# Reading the interface between a minibinder and a LysR regulator

A phenylalanine stands out in this binding site, presenting its aromatic ring from a strand on a surface made mostly of helices. It belongs to the target, a LysR family transcriptional regulator from Gammaproteobacteria.

The target sequence, which may be a single domain: TFESAARLGSFKAAAEEMNVTPTAVSHQIRSLEDWLGAPLFERLGRGVRLSEGGERLQHSMHGALLEISRGVEALRPVQHADSL

The starting minibinder, 94 residues long: SALRERLRGFVAVMFILAREIGEDDPRRARRALAEQFELLEALADPALRARARRRARRFARGSGPITSDELSRSYRLALRIADAFADELERRSQ

Predicted structure:
Amino acid sequence: TFESAARLGSFKAAAEEMNVTPTAVSHQIRSLEDWLGAPLFERLGRGVRLSEGGERLQHSMHGALLEISRGVEALRPVQHADSL
Amino acid sequence: SALRERLRGFVAVMFILAREIGEDDPRRARRALAEQFELLEALADPALRARARRRARRFARGSGPITSDELSRSYRLALRIADAFADELERRSQ
Repeated sequence: TFESAARLGSFKAAAEEMNVTPTAVSHQIRSLEDWLGAPLFERLGRGVRLSEGGERLQHSMHGALLEISRGVEALRPVQHADSL
Repeated sequence: SALRERLRGFVAVMFILAREIGEDDPRRARRALAEQFELLEALADPALRARARRRARRFARGSGPITSDELSRSYRLALRIADAFADELERRSQ
């Protein structure tokens, strides 16, 4: 089970270094976790690491975003009708 | 928008992870961020692509601890790219 104190501490420290509010970071992470139905972090000592679900997300998102990006690029308008 | 928030969440997850890794292993943290910016380069519109590529290369070359200034500047650029990509996808879906 994820420790609330370790999670909050890590998010706060990261938020300060990233120059954003801890609330914004926490909301963004929780929104993603709710959508996925799984926690993305688990406790490691006094900090956190990716959970198994977080590691799967990292791998899946990397590939999916690249494929979407390639698809978006392929759909860019072309002045010539050669591709039709 | 939901897509914007989800992509921002993904970026936040990767940056938190890199920070946690970097407490013990700065080189591994830098590699993680370099990979993140390689992905962001692919997502970036032309105006931001060169900046994403330069950031990826800077992280890949470095070996020392990531400074707070470097982390905050990188996060700001990452969010800008992610937001623009999400907005592009939503515009095309309308």

All structures and binding changes here come from computation, and none has been measured. Each trial makes one replacement in the binder and is compared with the working design, the best one so far.

## Helix 1 and the target's hydrophobic patch

What happens on changing isoleucine 16 to alanine? Predicted affinity is far lower. Ile16, in binder helix 1, nestles against the target's Phe11, Val25, Ile29 and Phe41, whereas the alanine variant cannot be placed reliably on the target. A lone methyl group is probably too small for this hydrophobic patch, and the working design keeps isoleucine.

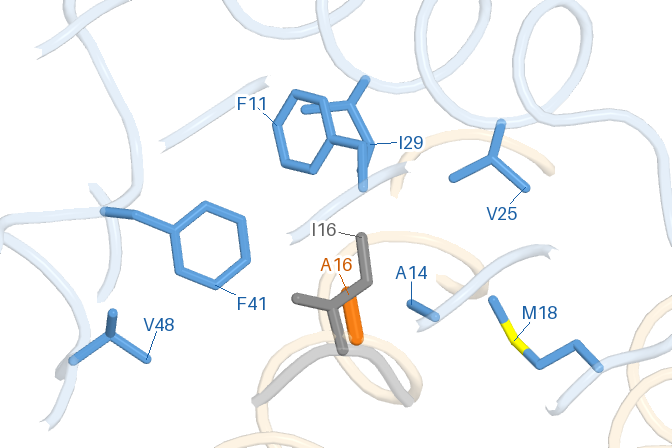
Binder isoleucine 16 to alanine, with the old side chain in gray, the new one in orange, and target residues including Phe11, Val25, Ile29 and Phe41 in blue. Here and below, any dashes link polar atoms that lie close in one sampled model; the text counts only contacts that most of the models share.

## Charges near the target's Val72 and Arg76

How does the charge reversal of glutamate 88 to lysine fare? It is inferior by the score and is dropped. Glu88, in binder helix 4, only grazes the target's Val72, and lysine finds no lasting partner. Binder Phe10 also loses contact with target Leu65, so the cost may be indirect.

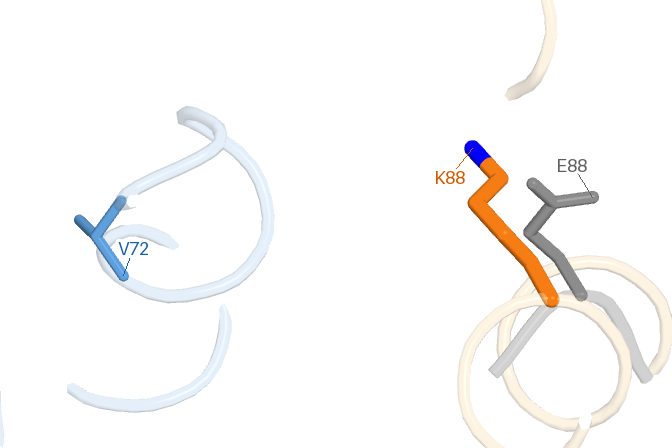
Binder glutamate 88 to lysine, beside target Val72.

What about the opposite reversal, arginine 49 to aspartate? The modelled interaction gets much weaker. Arg49, in binder helix 3, lies near the target's Arg76, so a negative charge might seem a natural fit, yet the variant has no dependable binding arrangement. That contact does not explain the result, and arginine stays.

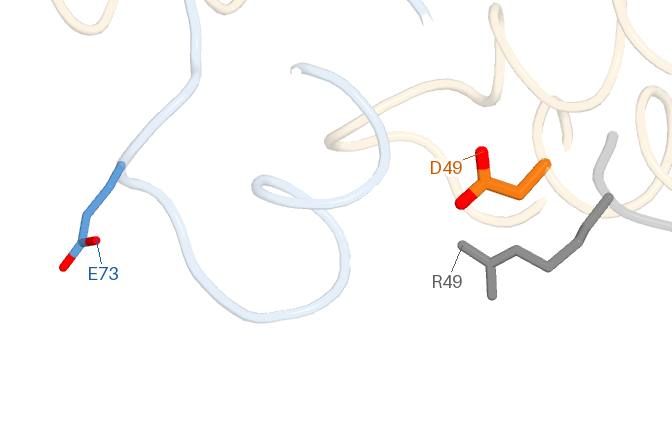
Binder arginine 49 to aspartate, with target Glu73.

## Polar and nonpolar partners of helix 1

What follows from changing methionine 14 to glutamine? The replacement is predicted to strengthen binding. Met14, in binder helix 1, rests against the target's Gln58, and glutamine keeps that contact while adding a hydrogen bond. Pairing two amides plausibly outweighs the loss of a contact between binder Ala12 and target Ile29. Gln14 joins the working design.

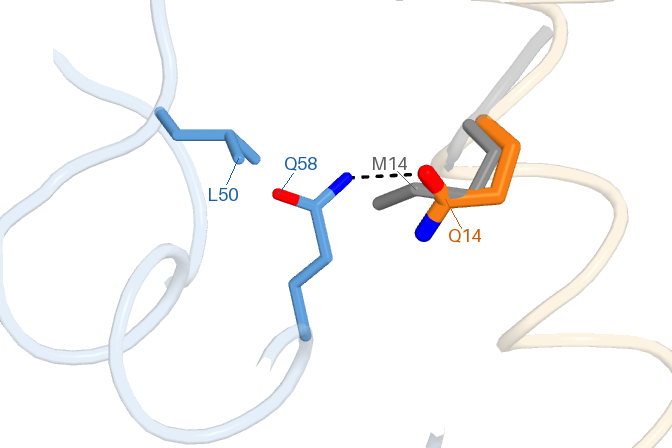
Binder methionine 14 to glutamine, with target Leu50 and Gln58.

At the same position, what does glutamine 14 to tryptophan do? Predicted affinity is lower. Tryptophan still touches target Gln58 but makes no hydrogen bond to it, although one appears between the backbone of binder Ala42 and target Ser69. A polar match seems to count for more than bulk here, and Gln14 is retained.

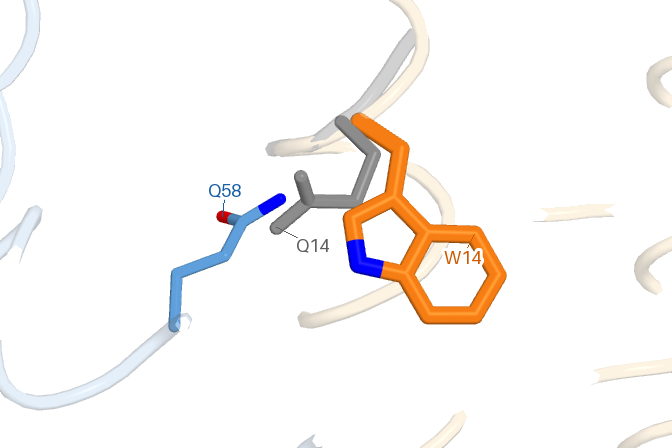
Binder glutamine 14 to tryptophan, next to target Gln58.

Further along helix 1, how does glutamate 20 to threonine compare? It is far inferior by the score, so glutamate stays. Binder Glu20 hydrogen-bonds to the target's Ser10 and to the backbone of Val48, a residue it also lies against. Threonine, probably too short to reach, makes neither bond and merely brushes Val48. Binder Val13 also parts from target Ile29, and binder Ser68 loses its hydrogen bond to the backbone of target Glu17.

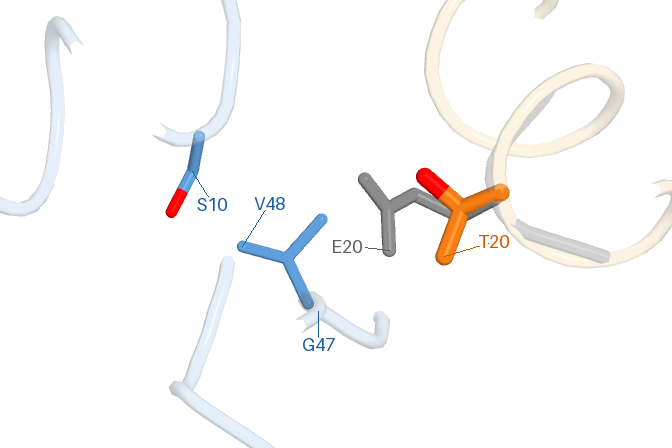
Binder glutamate 20 to threonine, with target Ser10, Gly47 and Val48.

What is the effect of valine 13 to lysine? It is predicted to weaken binding greatly. Val13, in binder helix 1, sits against the target's Ile29 and Phe41, and with lysine no convincing complex emerges. The likely cause is a long, charged side chain forced among nonpolar ones, where it must give up contact with water. Valine remains.

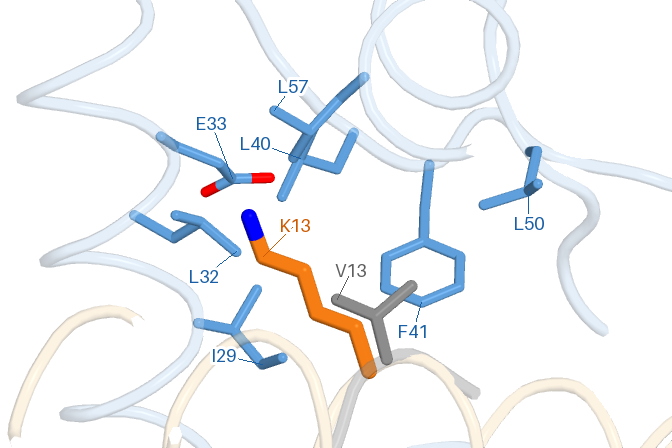
Binder valine 13 to lysine, overlaid on the working design's pose among target residues including Ile29, Leu32, Leu40 and Phe41.

## The two ends of helix 4

How does the design respond to changing phenylalanine 85 to leucine? The modelled interaction gets weaker, and the replacement is set aside. The binder's ring spans the target's Leu65, Ile68 and Ser69, while leucine hardly reaches even Leu65, which also loses its contact with binder Leu7. New contacts from binder Ala42 and Leu43 to target Ser69 apparently do not make up for the ring's broad surface.

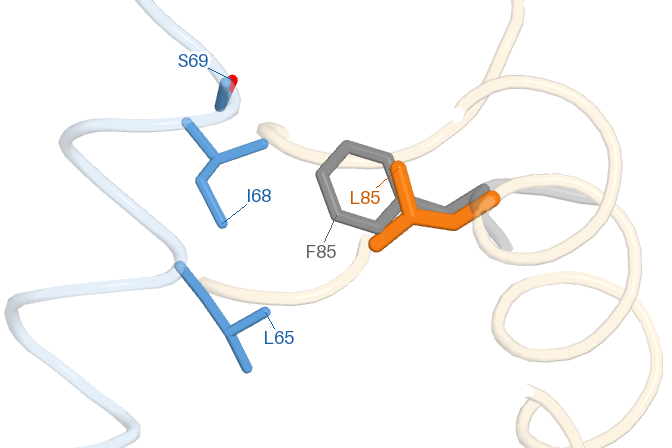
Binder phenylalanine 85 to leucine, facing target Leu65, Ile68 and Ser69.

At the other end of the helix, what comes of serine 68 to glutamate? The variant is inferior by the score. Binder Ser68 hydrogen-bonds to the backbone of target Glu17, whereas glutamate simply leans on that residue. Losing the hydroxyl donor and bringing two acidic side chains together may both contribute. Serine is kept.

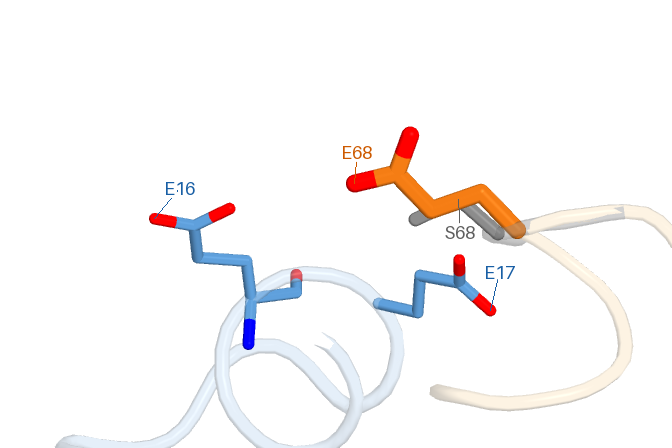
Binder serine 68 to glutamate, near target Glu16 and Glu17.

## Aliphatic side chains on helices 1 and 2

What happens in the trial of leucine 17 to phenylalanine? Predicted affinity is much lower, so leucine stays. Either side chain at this helix 1 position contacts target Leu50. With phenylalanine, however, binder Glu20 loses both hydrogen bonds, binder Arg6 leaves target Leu32, and binder Arg92 approaches the like-charged target Arg76. The larger ring may nudge the binder out of alignment.

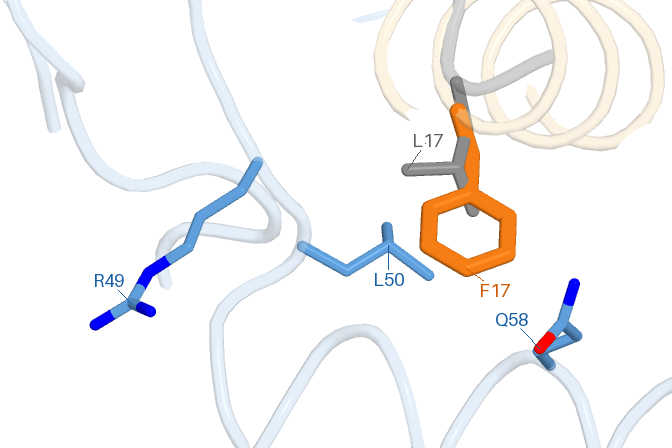
Binder leucine 17 to phenylalanine, with target Arg49, Leu50 and Gln58.

And alanine 42 to leucine, in helix 2? This replacement is predicted to weaken binding and is not adopted. Alanine lightly touches the target's Leu66 and Ser69, while leucine forms a hydrogen bond to Ser69 through its backbone. These contacts offer no clear reason for the decline.

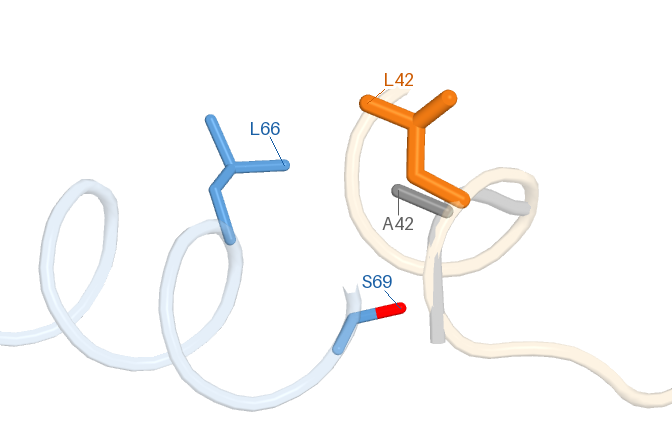
Binder alanine 42 to leucine, beside target Leu66 and Ser69.

## Around the target's Gln28 and Ile29

What does removing a hydroxyl do, as in tyrosine 75 to phenylalanine? The modelled interaction gets far weaker. Both rings, projecting from binder helix 4, lie against the target's Met18 and Val20, but only tyrosine hydrogen-bonds to target Gln28. With the packing preserved, that bond is the likeliest explanation, and Tyr75 stays.

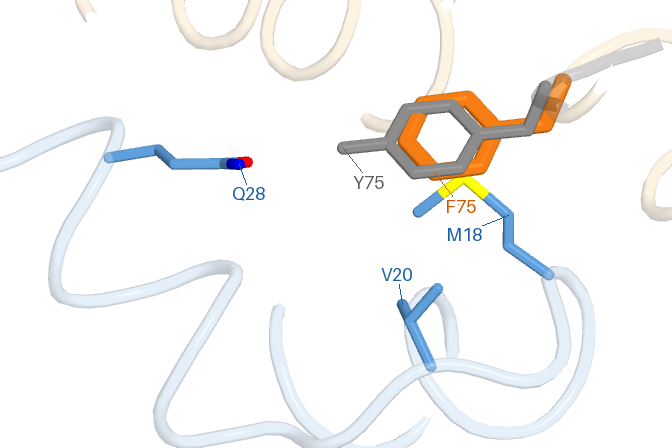
Binder tyrosine 75 to phenylalanine, with target Met18, Val20 and Gln28.

Back on helix 1, how does isoleucine 16 to valine fare? Predicted affinity is far higher. Valine keeps isoleucine's contacts with the target's Phe11 and Phe41, gives up Val25 and Ile29, and picks up Ala14. Binder Ala12 regains target Ile29, and binder Glu20 now also rests against target Ser10. Trimming one carbon may let the helix seat more snugly while preserving hydrophobic bulk that alanine lacks. Val16 is carried forward alongside Gln14.

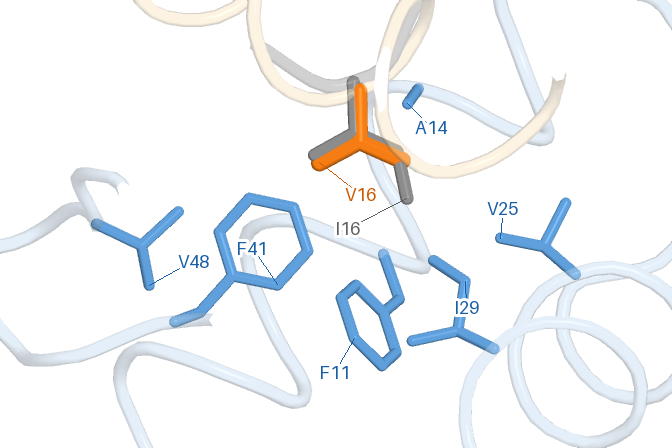
Binder isoleucine 16 to valine, among target Phe11, Ala14, Val25, Ile29, Phe41 and Val48.

One helical turn away, what results from alanine 12 to leucine? By the score it is inferior, and alanine remains. Binder Ala12 contacts only target Ile29, while leucine reaches the target's Val25 and Gln28 too. However, Gln28 loses its contact with binder Arg8 and its hydrogen bond with binder Tyr75, and binder Val13 separates from Ile29. The extra bulk appears to displace useful neighbours.

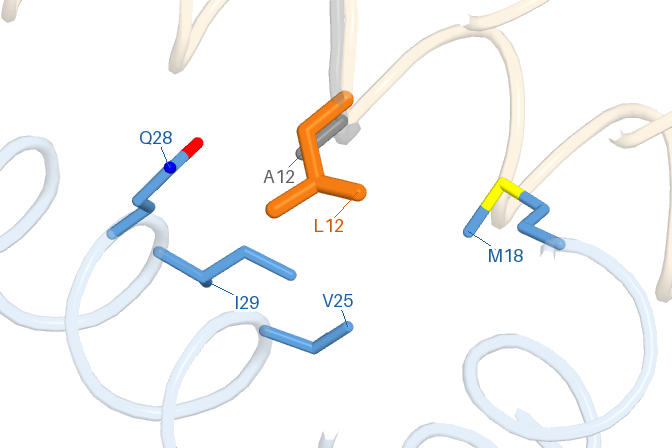
Binder alanine 12 to leucine, with target Met18, Val25, Gln28 and Ile29.

## The loop between helices 2 and 3

What is the outcome of lengthening aspartate 45 to glutamate? Predicted affinity is about the same. Binder Asp45 only skims target Arg76, and glutamate has no consistent contact with the target. Neither acid seems to contribute much from this loop, and the working design is unchanged.

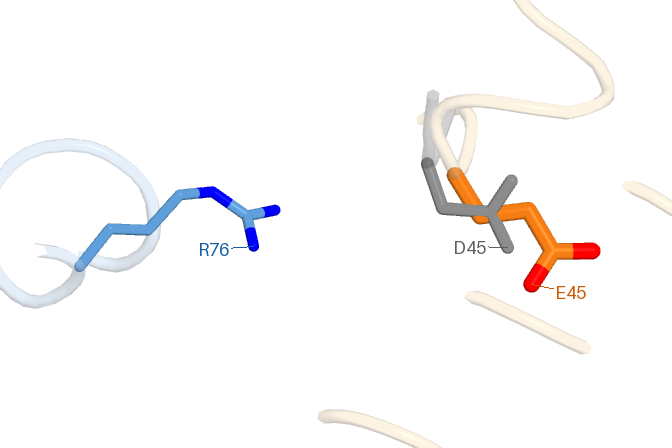
Binder aspartate 45 to glutamate, near target Arg76.

## Helix 4 beside the target's Met18

How does tyrosine 75 to lysine compare with the working design? It is predicted to weaken binding sharply. Tyrosine covers the target's Met18 and Val20 and bonds to its Gln28, while the lysine variant settles into no trustworthy position. Lysine can donate hydrogen bonds, but its flexible, charged chain is probably a poor substitute for a rigid ring tipped with a hydroxyl. Tyrosine is retained.

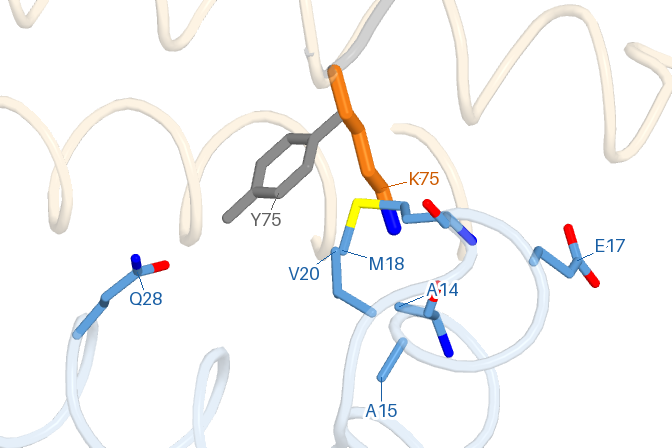
Binder tyrosine 75 to lysine, overlaid on the working design's pose near target residues including Met18, Val20 and Gln28.

## The whole interface

The best design overall carries two replacements, methionine 14 to glutamine and isoleucine 16 to valine. It is far superior to the starting design by the score, and its interface is predicted with confidence.

Its sequence: SALRERLRGFVAVQFVLAREIGEDDPRRARRALAEQFELLEALADPALRARARRRARRFARGSGPITSDELSRSYRLALRIADAFADELERRSQ

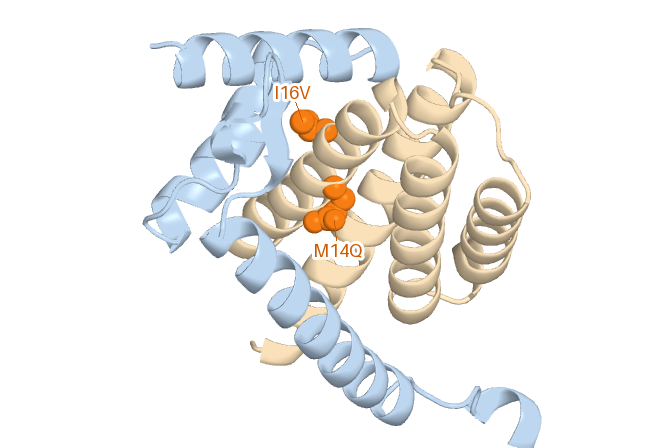
The final complex, with the target in pale blue, the binder in pale orange, and the side chains that differ from the start as orange spheres.

The predictions favor an interface built on binder helix 1, with closely sized nonpolar side chains: alanine at 12, valine at 13 and 16, and leucine at 17. Together these meet the target's Phe11, Ala14, Ile29, Phe41 and Leu50. On the target helix bearing Leu65, the ring of binder Phe85 is preferred to leucine. Binder Leu7, Phe10, Leu39 and Leu43 also contact that helix, though they are untested.

The predictions also favor polar groups that reach specific partners: binder Gln14 to target Gln58, binder Glu20 to target Ser10 and the Val48 backbone, binder Ser68 to the target's Glu17 backbone, and binder Tyr75 to target Gln28. Binder Arg49, which forms a salt bridge with target Glu73 in the final model, is worth keeping despite the like charge nearby.

The binder changes to avoid, by these predictions, are added bulk at 12, 14, 17 or 42, shrinking 16 as far as alanine, lysine at 13 or 75, charge reversal at 49 or 88, and replacements that sacrifice the hydrogen bonds at 14, 20, 68 or 75.